# Design review: a minibinder against bovine LY86

The target was LY86 from Bos, a secreted innate immune protein also known as MD-1.

Target sequence: MKGFAAALLIWTLLSPRRAGGEAWPTHTACRNGNLQVLYQSCDPLQDFGFSVDQCARQLKPNINIRFGMVLREDIEQLFLDVALFSKGLSILNFSYPVCEVDLPKFSFCGRRKGEQIYYAGPINNPGFEIPEGDYQVLLELYNQDHATVACANATVLYS

The binder was a 63-residue minibinder that met the target with two helices.

Starting design: QSRFLRRFRQFVEQFLEHVERFREEFEENGDDDDEEFEEMLELYFRFFEIALYIFLFFEDQAQ

The site centered on a target strand carrying I91, L92, F94 and Y96. Nearby target loops supplied the charged E100 and K105, along with nonpolar surfaces at F106, F128 and P131. All structures and effects on binding were computed rather than measured, with each outcome reflecting how a predicted interface was rated.

## 1. Y44D and E59R

In helix 2 of the binder, Y44 lay against target I91 and L92, and E59 hydrogen-bonded to target Y96. The Y44D and E59R variant showed far poorer predicted binding than the starting design and was dropped.

It could not be placed reliably on the target, so its contacts were unknown. Burying aspartate against nonpolar side chains is costly, and reversing the charge at 59 may have disrupted the hydrogen bond, but the two effects could not be separated.

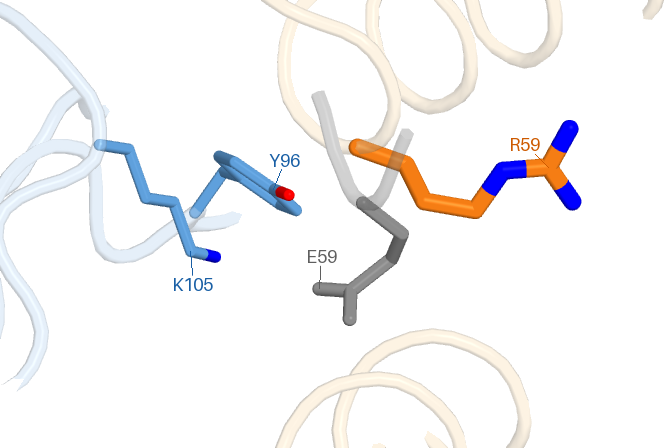
E59R near target Y96 and K105, with the old side chain in gray, the new one in orange and target residues in blue. These views use one predicted model apiece and draw its polar contacts as dashes; only those that persist from model to model count as bonds in the text.

## 2. F15L

Binder F15, in helix 1, rested on target L92 and F94. Relative to the starting design, predicted binding improved with F15L, and the mutation was carried forward.

Leucine kept both partners. In helix 2, Y53 gained a hydrogen bond to the backbone of target N124, and I54 reached target F94. A smaller hydrophobic side chain may have let the helices settle more closely onto the site.

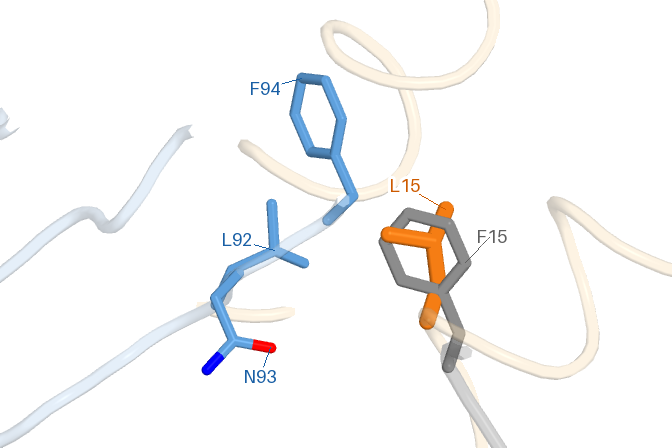
F15L beside target L92, N93 and F94.

## 3. R7H

Binder R7, in helix 1, formed a salt bridge with target E100 and a hydrogen bond with target Y96, despite the target's positive K105 nearby. Predicted affinity went down with R7H, so arginine stayed.

Histidine only grazed target E100, and the salt bridge from binder R3 to target D102 also disappeared. Shorter and mostly neutral, histidine probably could not replace arginine's charge pairing.

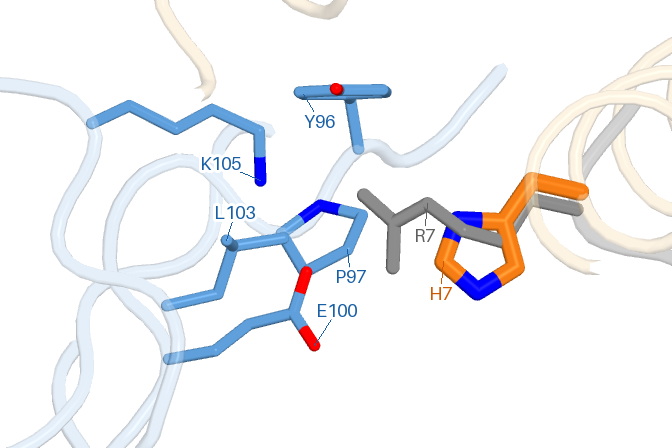
R7H among target Y96, P97, E100 and K105.

## 4. R7M and F11M

This variant put methionine at binder R7, the partner of target E100 and Y96, and at F11, which lay on target F94 and Y96. The prediction placed it far below the best design so far.

M7 merely brushed target S95 and P97, M11 made no lasting contact, and binder Q14 lost its hold on target S95. Removing a salt bridge and an aromatic contact together probably loosened helix 1, though each mutation's share was unknown.

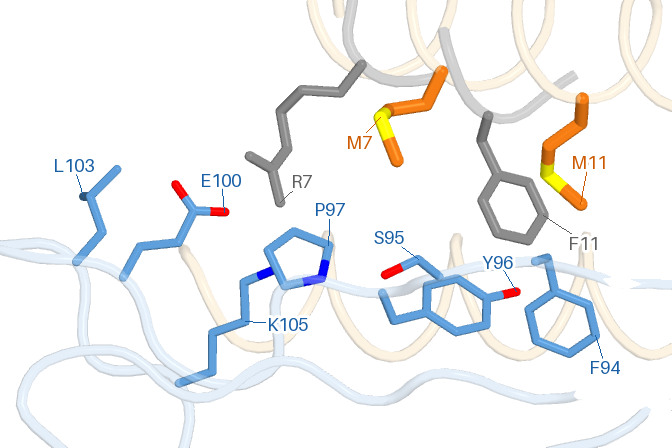
R7M and F11M with target F94, S95, Y96, P97 and E100.

## 5. F57W

Binder F57, late in helix 2, touched target I123. F57W was predicted to make no real difference and was not kept.

The larger ring reached target F106 and Y119 as well as I123, while binder F11 lost contact with target Y96 and binder Q61 with target K105. The gains and losses may have canceled.

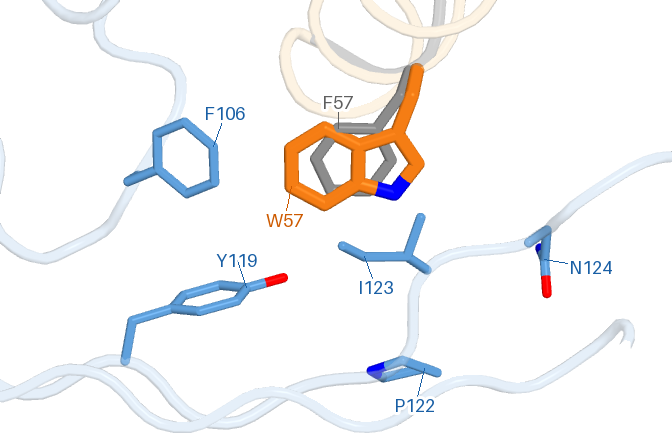
F57W near target F106, Y119 and I123.

## 6. Y44F and E49P

In helix 2, binder Y44 sat against target I91 and L92, and E49 against target F128. The Y44F and E49P variant showed better predicted binding, and both mutations joined F15L in the best design so far.

F44 kept the same partners, while P49 scarcely reached target F128. Binder H18 gained a hydrogen bond to the backbone of target S90, and binder E36 and Y53 met target L89 and I123, respectively. Shedding the hydroxyl may have suited the nonpolar patch, and proline may have bent the helix favorably, but neither could be credited alone.

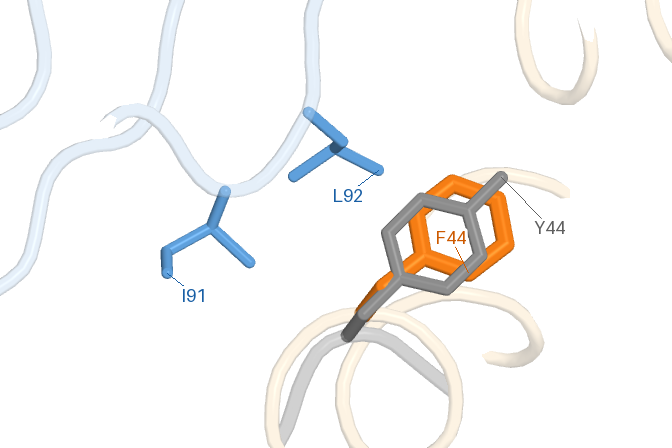
Y44F against target I91 and L92.

## 7. F57W

In the updated binder, F57 still touched target I123. Relative to the best design so far, predicted binding was essentially unchanged by F57W, and phenylalanine stayed.

Tryptophan again added target F106 and Y119, but binder Y53 lost contact with target I123. The extra bulk seemed to trade one contact for others.

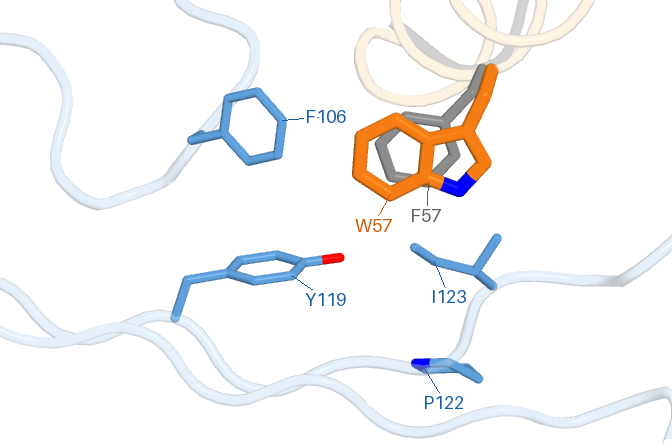
F57W with target F106, Y119, P122 and I123.

## 8. R7H and F47W

Binder R7 paired with target E100, and F47, midway along helix 2, nestled against target L84, P131 and Y135. Predicted affinity fell with R7H and F47W, and neither was kept.

H7 touched target Y96 and P97 and hydrogen-bonded to E100, while W47 retained phenylalanine's partners. The lost salt bridge was the likelier cause, since R7H alone had also fared worse.

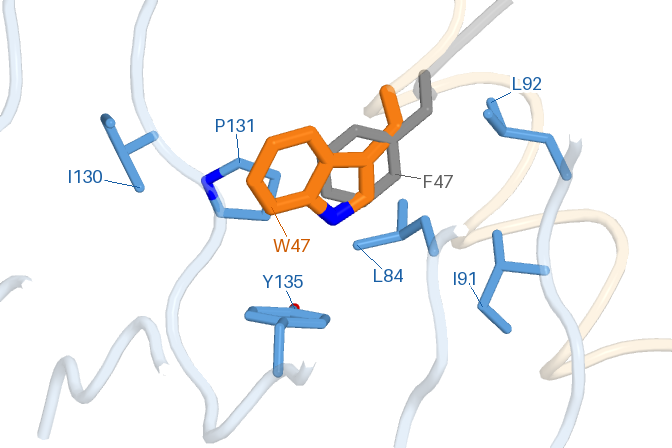
F47W among target L84, P131 and Y135.

## 9. L43I and A51M

In helix 2, binder L43 touched target I91, and A51 faced target F94. The prediction put L43I with A51M far below the best design so far.

I43 still touched target I91 and M51 spanned target L92 and F94, but binder I54 and Y53 lost target F94 and I123, respectively. Methionine may have wedged the helix away, although the branched isoleucine could also have strained it.

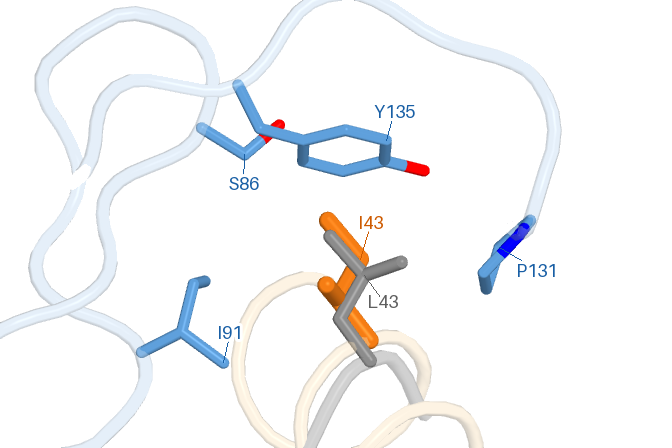
L43I near target S86, I91, P131 and Y135.

## 10. F22I

Binder F22, in helix 1, leaned on target L89. The computed verdict on F22I was no real difference, and it was set aside.

Isoleucine only skimmed target S90, and binder H18 traded its contacts with target I91 for new ones with S90 and N93. This edge of the interface seemed able to rearrange at little cost.

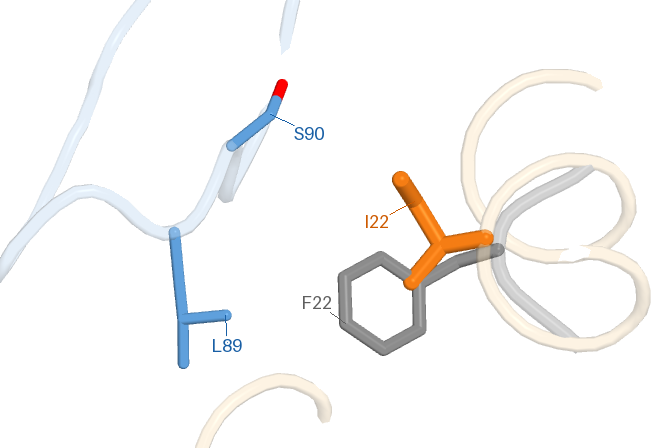
F22I beside target L89 and S90.

## 11. E36R and A51P

In helix 2, binder E36 touched target L89, and A51 touched target F94. The E36R and A51P variant showed poorer predicted binding and was dropped.

R36 hardly reached target L89, while P51 met target L92 and F94. Binder Y53 lost its packing against target I123 and F128 and its hydrogen bond to N124. Another proline so near P49 may have distorted the helix, though the charge reversal could have contributed.

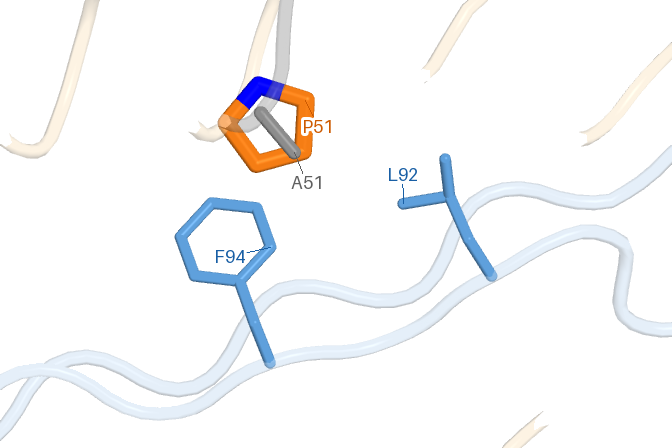
A51P facing target L92 and F94.

## 12. I54L and F57W

Binder I54 rested on target F94, and F57 on target I123. Relative to the best design so far, predicted binding held steady with I54L and F57W, and neither was adopted.

L54 had no consistent partner. W57 touched target F106, Y119 and I123 and hydrogen-bonded to the backbone of P122. Either the contact at 54 mattered little or tryptophan made up for it.

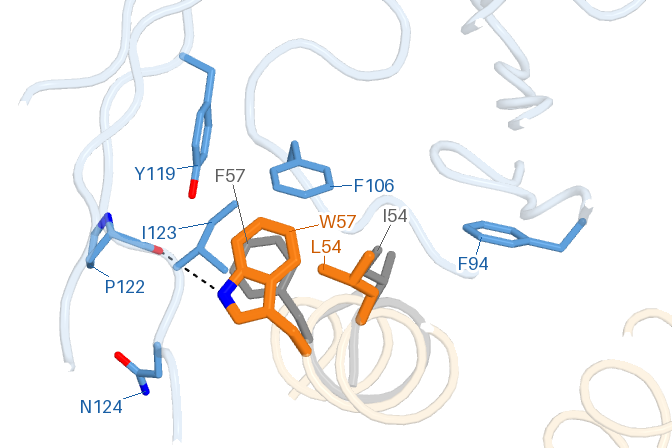
F57W and I54L with target F94, F106, Y119, P122 and I123.

## 13. H18S and F57W

Binder H18, in helix 1, lay along target S90 to L92, hydrogen-bonding to the strand's backbone and to N93, while binder F57 touched target I123. Predicted affinity stayed flat with H18S and F57W, so the design was left as it was.

Serine touched target L92 and bonded to the backbone of N93, and W57 again added target F106 and Y119. A small polar residue apparently could still engage the strand, at least in this pairing.

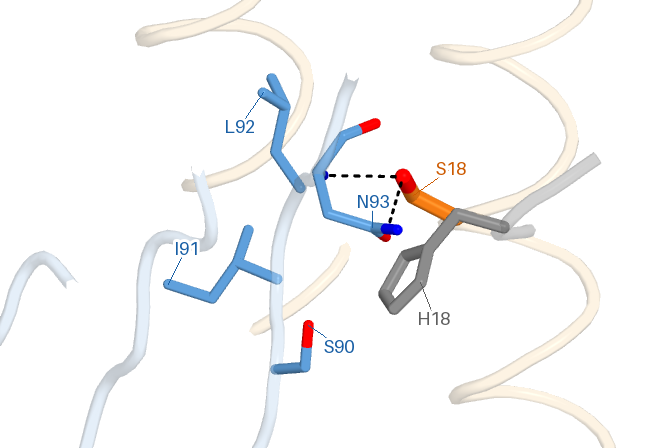
H18S along target S90, I91, L92 and N93.

## 14. P49A

Binder P49 made only glancing contact with target F128. The prediction ranked P49A below the best design so far, and proline stayed.

Alanine sat more fully against target F128, yet binder E36, Y53 and I54 lost target L89, I123 and F94, respectively. Although alanine normally suits a helix better, proline may have given this one a shape that positioned its other side chains well.

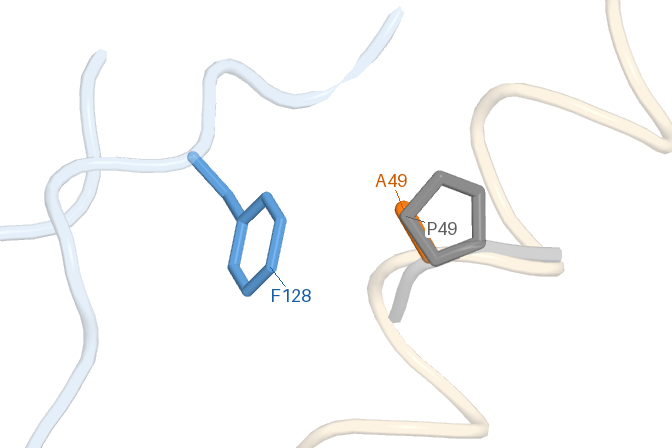
P49A next to target F128.

## 15. F45E

Binder F45, in helix 2, had no persistent contact with the target. The computed verdict on F45E was a large loss in affinity, and it was rejected.

Glutamate found no partner either, while binder H18 lost its hydrogen bond to target N93 and binder F44 came off target I91. These changes hardly explained so large a drop. F45 may have supported the binder's own fold, or the added charge may have been unfavorable in an already acidic helix.

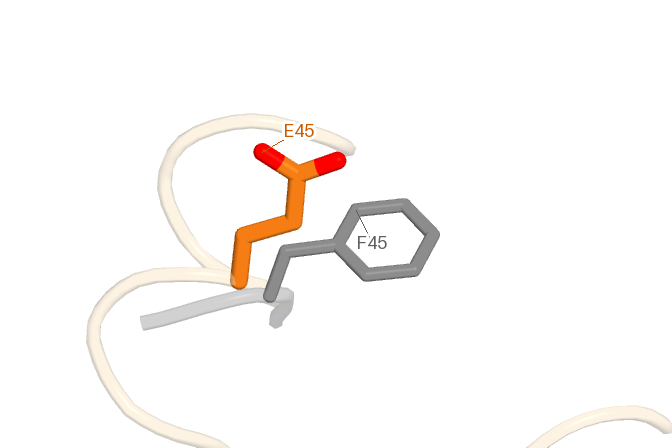
F45E, with no target residue close enough to be drawn.

## 16. F47W

Binder F47 occupied the patch formed by target L84, P131 and Y135. The F47W variant showed essentially unchanged predicted binding and was not kept.

Tryptophan held the same partners, and only the contact between binder A62 and target L103 was lost. The patch seemed to accept either ring, which further implicated R7H in variant 8.

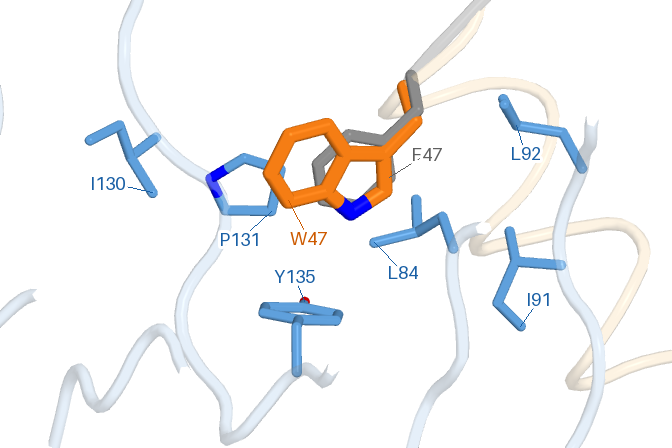
F47W with target L84, I130, P131 and Y135.

## 17. F47W and A51M

This variant changed binder F47, on target L84, P131 and Y135, together with A51, on target F94. Relative to the best design so far, predicted binding deteriorated sharply.

W47 kept its contacts, and M51 covered target L92 and F94 while binder I54 again lost F94. Because F47W alone was neutral, A51M was the likely cause, probably by crowding a space suited to alanine.

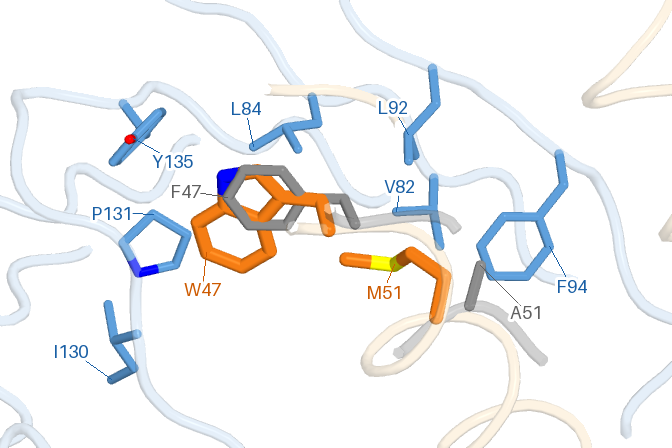
F47W and A51M near target L84, L92, F94, P131 and Y135.

## 18. F47W and F57W

Binder F47 touched target L84, P131 and Y135, and binder F57 touched target I123. The prediction placed the double tryptophan variant level with the best design so far, which was retained.

W47 kept its partners and W57 added target F106 and Y119. Binder I54 lost target F94 without a net penalty, suggesting that this loss alone did not explain the A51M results.

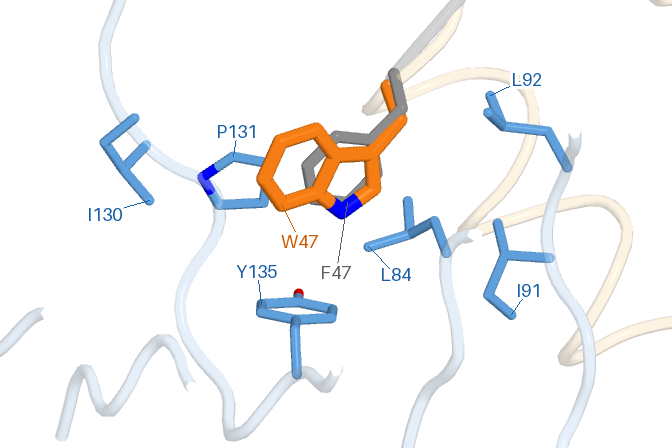
F47W beside target L84, L92, P131 and Y135.

## 19. L15A

Binder L15 lay against target F94. Predicted affinity dropped steeply with L15A, so leucine stayed.

Alanine still touched target F94, but binder H18 lost its hydrogen bond to target N93, and binder Y53 and I54 came off target I123 and F94. Leucine had outranked both a larger and a smaller residue, so it probably filled this space best.

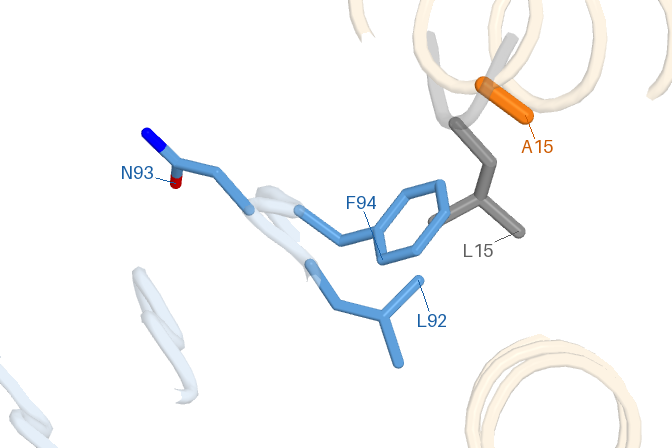
L15A facing target L92, N93 and F94.

## The final design and what the target wanted

The best design overall came from variant 6 and carried F15L, Y44F and E49P. Its predicted binding was far better than that of the start, and its interface was modelled with confidence.

Final design: QSRFLRRFRQFVEQLLEHVERFREEFEENGDDDDEEFEEMLELFFRFFPIALYIFLFFEDQAQ

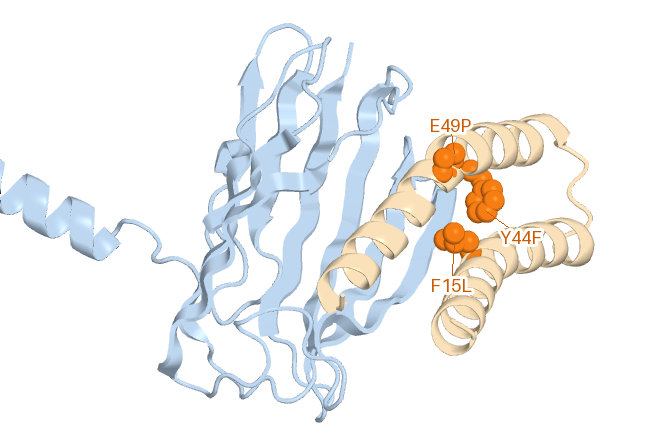
The final complex, with the target in pale blue, the binder in pale orange and the side chains of F15L, Y44F and E49P as orange spheres.

The predictions favored a closely fitted hydrophobic face over target I91, L92 and F94. On the binder, that meant a medium-sized leucine at 15, a small alanine at 51 and, on the evidence of paired mutations only, phenylalanine at 11 and 44. They also favored arginine at 7, paired with target E100, and proline over alanine at 49. Binder Y53, on target I123 to F128, and F58, on target L80, Y96, V98 and F106, made broad contacts but were never varied.

Either phenylalanine or tryptophan served at binder 47 and 57, with no predicted gain from the larger ring, and positions 18, 22 and 54 tolerated the substitutions tried. The predictions argued against removing the charge at 7, shrinking 15 to alanine, enlarging 51 or making 45 acidic, even though it lacked a steady target contact. Y44D with E59R, and E36R with A51P, were disfavored as pairs.